A tryptophan on one of the target's helices is the most distinctive residue of this site, which also spans several strands and their loops. The target is an RdRp catalytic domain-containing protein from Piscirickettsiaceae, possibly just one domain of it.

Target sequence: MNTLKNILAIFSIALLLSACGDDNATSNSDKVFKITGVFGIKLGDKGQGLPSGYINDNKPFDFTPNTAHKNFNSYTISVTPNTHMIYGIKMTSSSDLSKTSCKEQRDEIVKETLATLGDTSALKVSEDGNQWKIREDNQRSIIIDCELALTPKTRQLVMIVSDTSLSKLSYVEWSKHQDDITKPQ

Starting design, a 63-residue minibinder: MRRRRRLVVIKAYPPDGNPAYAVVPGDDVTAEELEKAGRKLFPLKIGDFPIYDDPEEVLAEIR

Every structure and outcome here comes from computational prediction, with nothing measured. Each step makes substitutions in the binder and is compared with the current lead, at first the starting design.

Q: What does P15->F do in a binder loop?

A: The variant is expected to be a weaker binder. Proline's backbone hydrogen-bonds to target S141, whereas phenylalanine rests against T164 and lacks that bond. Binder R39, D48 and E57 also lose contacts, suggesting that the larger ring disturbs the fit beyond its own loop.

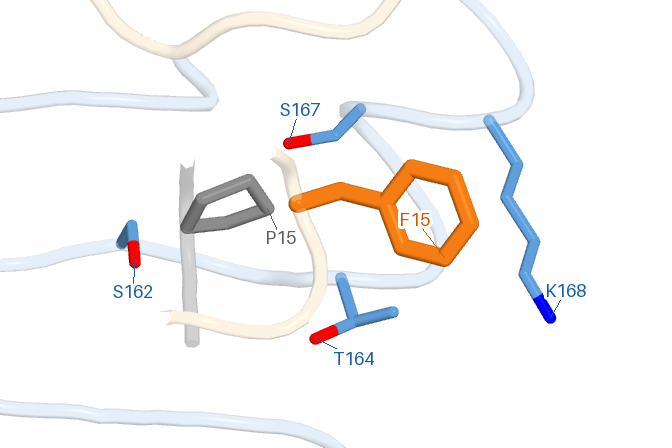
P15->F near target S162, T164, S167 and K168, with the old side chain gray, the new one orange and target residues blue. In every panel, a dashed line is a polar contact in that particular model; the discussion ignores those that don't recur across predictions.

Q: How does L44->S fare in another loop?

A: A weaker binder is expected. Leucine lies against K168 on the target helix, while serine only grazes S167. The small polar side chain probably covers too little of this surface.

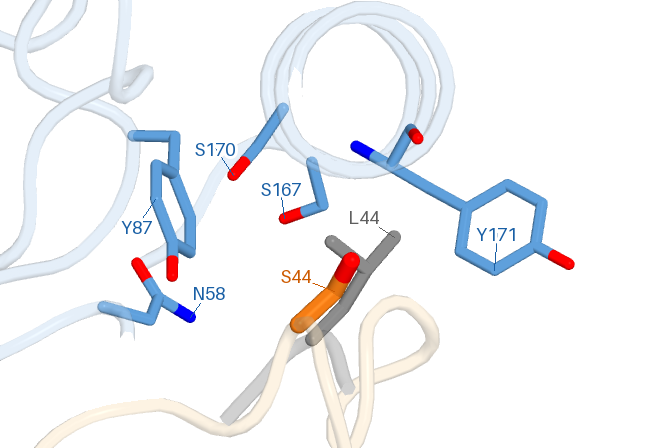
L44->S near target Y87, S167, S170 and Y171, with the old binder laid onto the new pose.

Q: What comes of combining K11->R, E35->Y and V58->Y?

A: This design is expected to be a much weaker binder, and it cannot be placed reliably on the target. In the current lead, K11 on the first strand forms a salt bridge with target E147, while the helical E35 and V58 touch target N58 and L148. Arginine keeps the charge and the tyrosines add bulk, but no single cause can be identified.

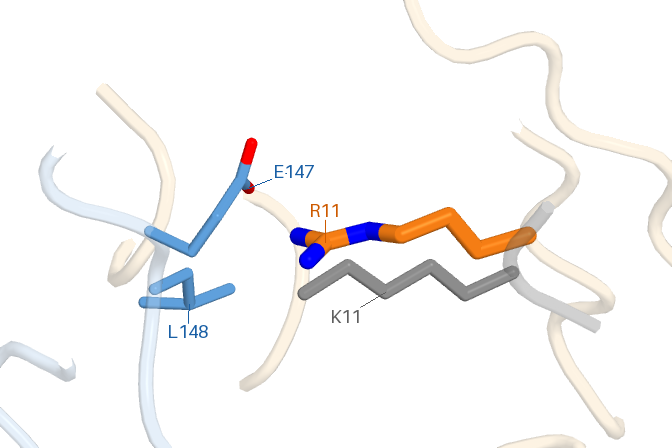
K11->R near target E147 and L148, with the variant laid onto the earlier pose.

Q: What happens with the loop substitution I46->K?

A: The prediction is a far weaker binder, with no dependable bound structure. Isoleucine nestles against target Y87, I160 and S162, an uncharged patch of strands. Lysine would probably have to bury its charge there without a partner.

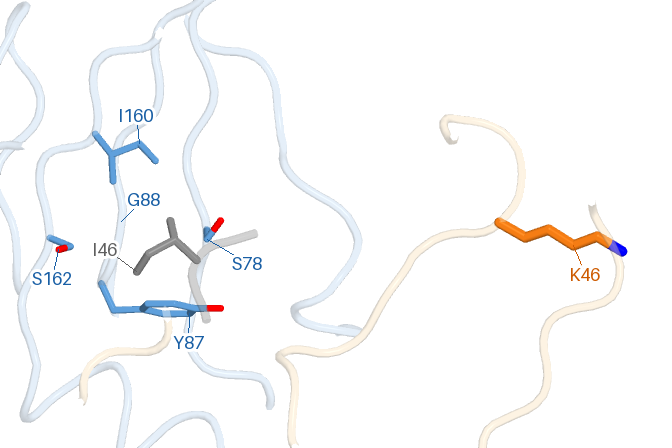
I46->K near target Y87, G88, I160 and S162, with the variant laid onto the earlier pose.

Q: How do D16->E, R39->F and F49->Y work together?

A: They are expected to give a much weaker binder, whose position is left uncertain. R39, on the first helix, pairs with target D57, hydrogen-bonds to S170 and lies against Y171 and W174. Phenylalanine cannot supply those polar interactions. Yet the loop's D16, whose backbone bonds to target R135, and the third strand's F49, against target N58, change too, so the blame cannot be assigned.

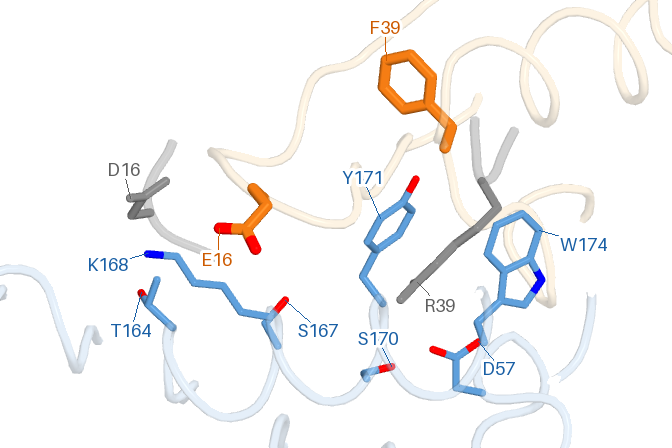
R39->F and D16->E, laid onto the earlier pose, with target D57, S170, Y171 and W174.

Q: What follows from L44->T, K45->A and E61->D?

A: The result is expected to be a much stronger binder and becomes the current lead, carrying all three forward. The binder shifts on the target. Where leucine touched target K168, T44 sits against S170 and Y171 and makes a backbone hydrogen bond to Y87. A45 gives up lysine's bonds to target D57 and N58 and merely brushes S78 and Y87. On the second helix, D61 keeps glutamate's contact with target L148 and its salt bridge to R155.

Binder Y13 and P15 gain contacts with target V158 and Y87, while R39 loses its bonds to D57 and S170. Shorter side chains may let the loop settle closer, though no one substitution can take the credit.

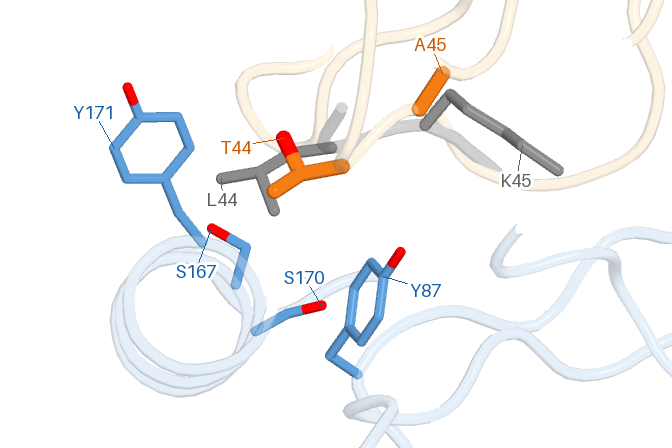
L44->T and K45->A near target Y87, S167, S170 and Y171, with the old binder laid onto the new pose.

Q: What about P43->Y in the same loop?

A: Expect a far weaker binder. Both residues touch target Y171 and W174 and bond through the backbone to N58. Although binder T44 loses touch with target S170, the contacts hardly explain so large a drop. Proline's rigidity may help shape the loop.

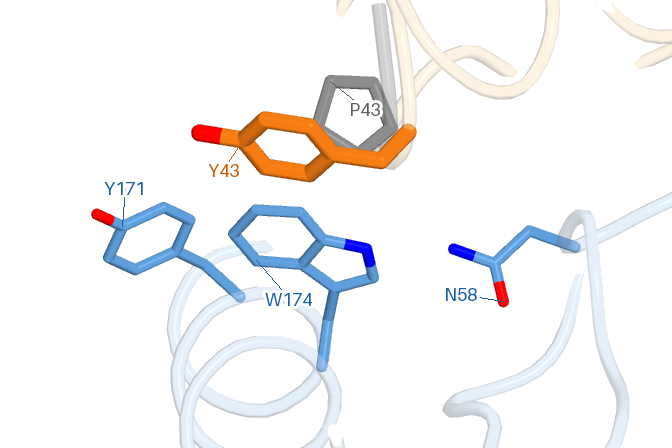
P43->Y beside target N58, Y171 and W174.

Q: What is the effect of I46->V?

A: Predicted binding is about the same, and the current lead stays. Valine keeps isoleucine's contacts with target Y87, G88 and I160 but no longer reaches S162, while binder D48 gains a salt bridge to target K90. The patch seems to accept a smaller branched hydrophobe.

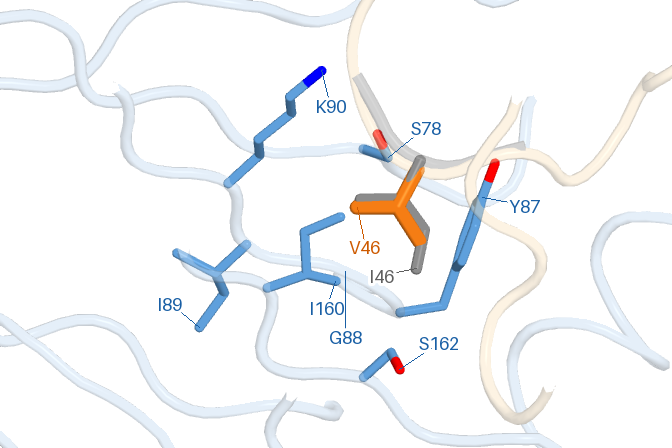
I46->V among target Y87, G88, K90, I160 and S162.

Q: Where do T44->L, G47->T and P50->H lead?

A: A much weaker binder is expected, and no trustworthy placement emerges. In the current lead, T44 and G47 make backbone bonds to target Y87 and S78, and P50, on the third strand, rests on E147. Each replacement is larger, so crowding is plausible, but their effects cannot be separated.

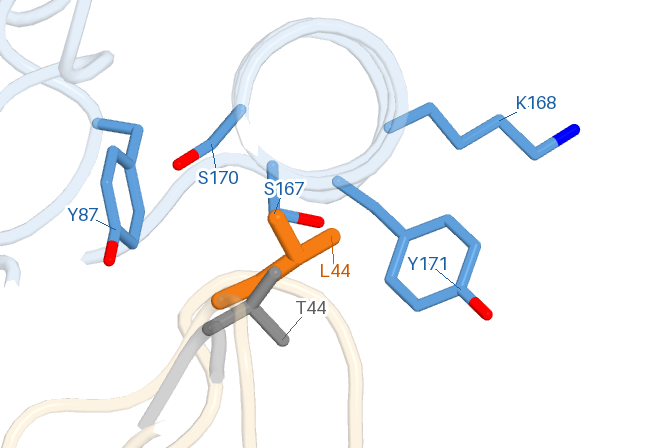
T44->L near target Y87, S167, S170 and Y171, with the variant laid onto the earlier pose.

Q: How does the set R39->K, A45->R and P50->V perform?

A: It is expected to make a weaker binder. K39 adds a salt bridge to the contact arginine had with target D57, and R45 bonds to D57, N58 and Y87 where alanine hardly touched the target. However, V50 only skims target E147, on which proline rested, and binder T44 loses its backbone bond to Y87. The new polar contacts apparently fail to offset the losses.

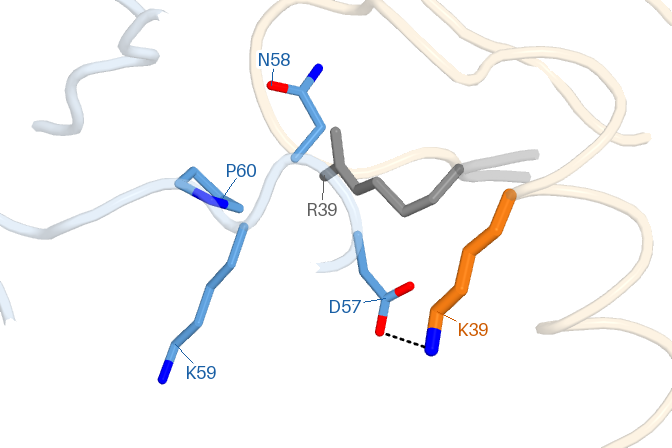
R39->K near target D57, N58, K59 and P60.

Q: What results from K11->H, Y13->R and N18->D?

A: This variant is expected to be a far weaker binder. H11 still touches target E147 but lacks lysine's salt bridges to it and D145. The loop's R13 pairs with both acids, replacing tyrosine's hydrogen bonds, but loses the contact with V158. D18 turns a hydrogen bond with target K133 into a salt bridge, yet sits near the like-charged D128. The binder shifts, and its P43 lets go of target N58 and W174. Any of these changes could contribute.

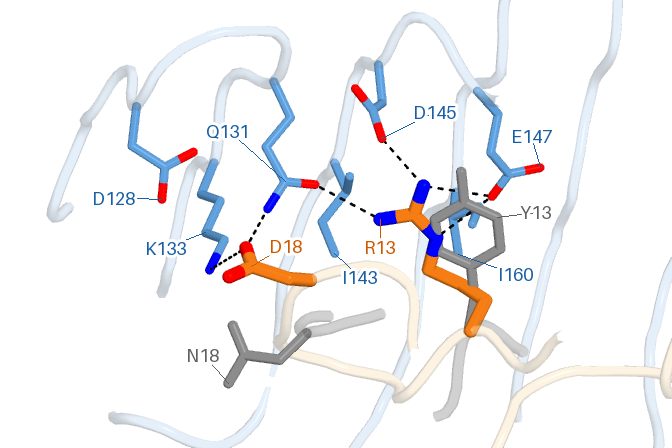
Y13->R and N18->D near target D128, Q131, K133, D145, E147 and I160.

Q: What does D61->S do on the second helix?

A: The expectation is a weaker binder. Serine still touches target L148 but cannot form aspartate's salt bridge with R155. Since glutamate also makes that bridge, negative charge is probably what this position needs.

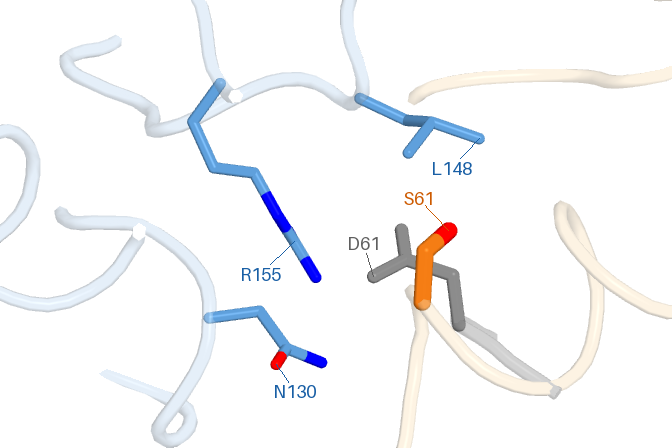
D61->S beside target N130, L148 and R155.

Q: How does the loop respond to G47->R?

A: The design is expected to be a much weaker binder. Glycine's backbone bond to target S78 gives way to an arginine salt bridge with D57. The binder moves, costing its K11 the bridge to target E147 and its P15 a backbone bond to S162. The original fit may depend on glycine's small size or flexibility.

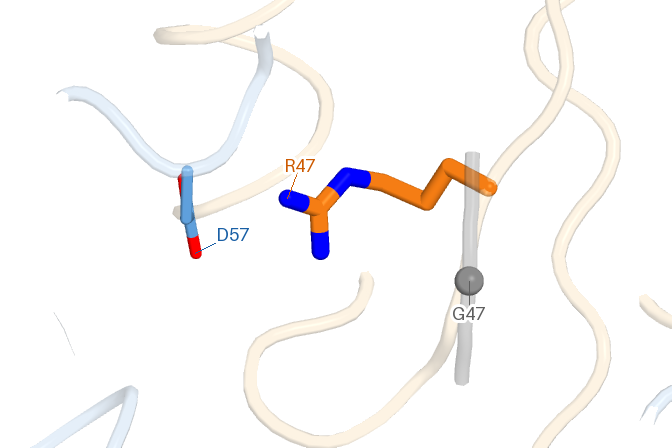
G47->R near target D57, with the old binder laid onto the new pose.

Q: What changes with P50->T on the third strand?

A: This is expected to be a stronger binder, and it becomes the current lead. Threonine rests on target E147 as proline did and adds a hydrogen bond to it. Binder K11 and Y13 gain contacts with target E147 and K90, though P15 leaves Y87. A small hydroxyl-bearing side chain plausibly suits the neighbouring carboxylate.

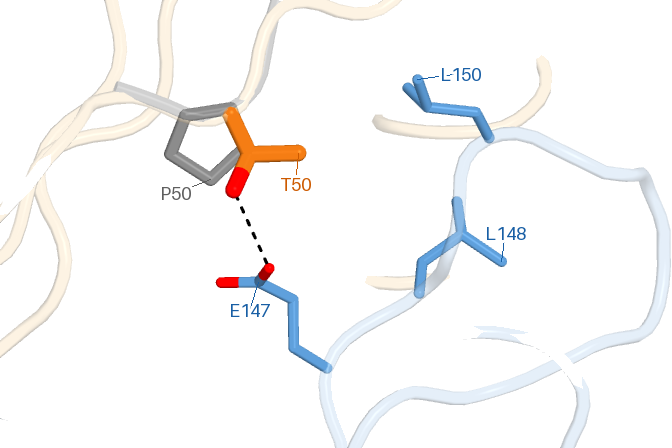
P50->T near target E147, L148 and L150, with the old binder laid onto the new pose.

Q: What do P19->I, A20->L and I46->V bring?

A: The design is expected to be neither a stronger nor a weaker binder, so none is kept. The loop's I19 leans on target Q131, which proline only brushed, and position 20 on the second strand stays clear of the target. V46 holds on to target G88 and I160, trading Y87 and S162 for I89. Valine again appears tolerated.

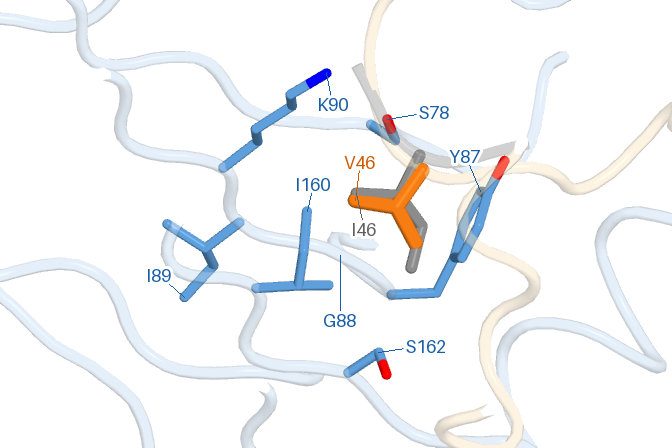
I46->V among target Y87, G88, I89, I160 and S162.

Q: What about A20->L, V23->I and D27->G?

A: Little change in binding is expected, and the current lead stands. These second-strand and loop positions make no lasting contact with the target before or after. Elsewhere, binder D16 gains a salt bridge to target R135 while K11 loses one to D145, changes that may roughly cancel.

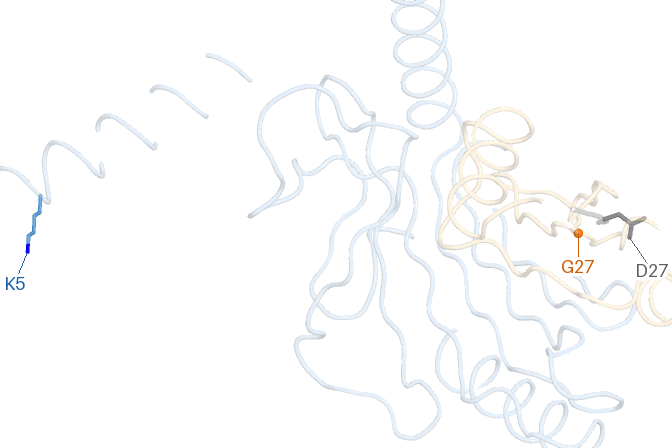
D27->G, shown with target K5.

The best design overall carries L44->T, K45->A, P50->T and E61->D. It is expected to be a much stronger binder than the starting design, and its interface is predicted with confidence.

Final design: MRRRRRLVVIKAYPPDGNPAYAVVPGDDVTAEELEKAGRKLFPTAIGDFTIYDDPEEVLADIR

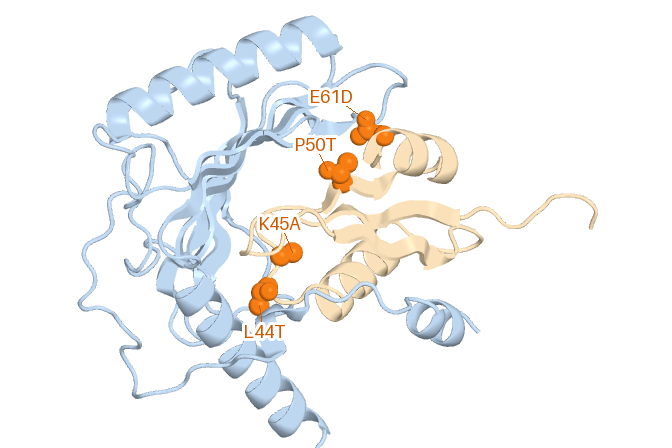
The final complex, with the target pale blue, the binder pale orange and side chains that differ from the start as orange spheres.

The predictions favor a compact binder loop at positions 43 to 48, bonded through its backbone to target N58, S78, Y87 and K90. It works best with proline at 43 against target Y171 and W174, isoleucine or valine at 46 against I160, and glycine at 47. Threonine at 44 and alanine at 45 belong to the favored arrangement, although neither was introduced alone.

Along the target's strands, the predictions favor a hydroxyl at binder position 50 for E147 and an acid at 61 for R155. Binder K11 and Y13 engage target D145 and E147, P15 lies against T164 and S167, and Y52 covers L148 and L150, though their individual importance is less certain.

They disfavor aromatic replacements for the binder's prolines at 15 and 43, lysine at 46, arginine at 47, serine for leucine at 44, and loss of the charge at 61. Extra salt bridges do not appear to pay when they come with a disturbed fit elsewhere.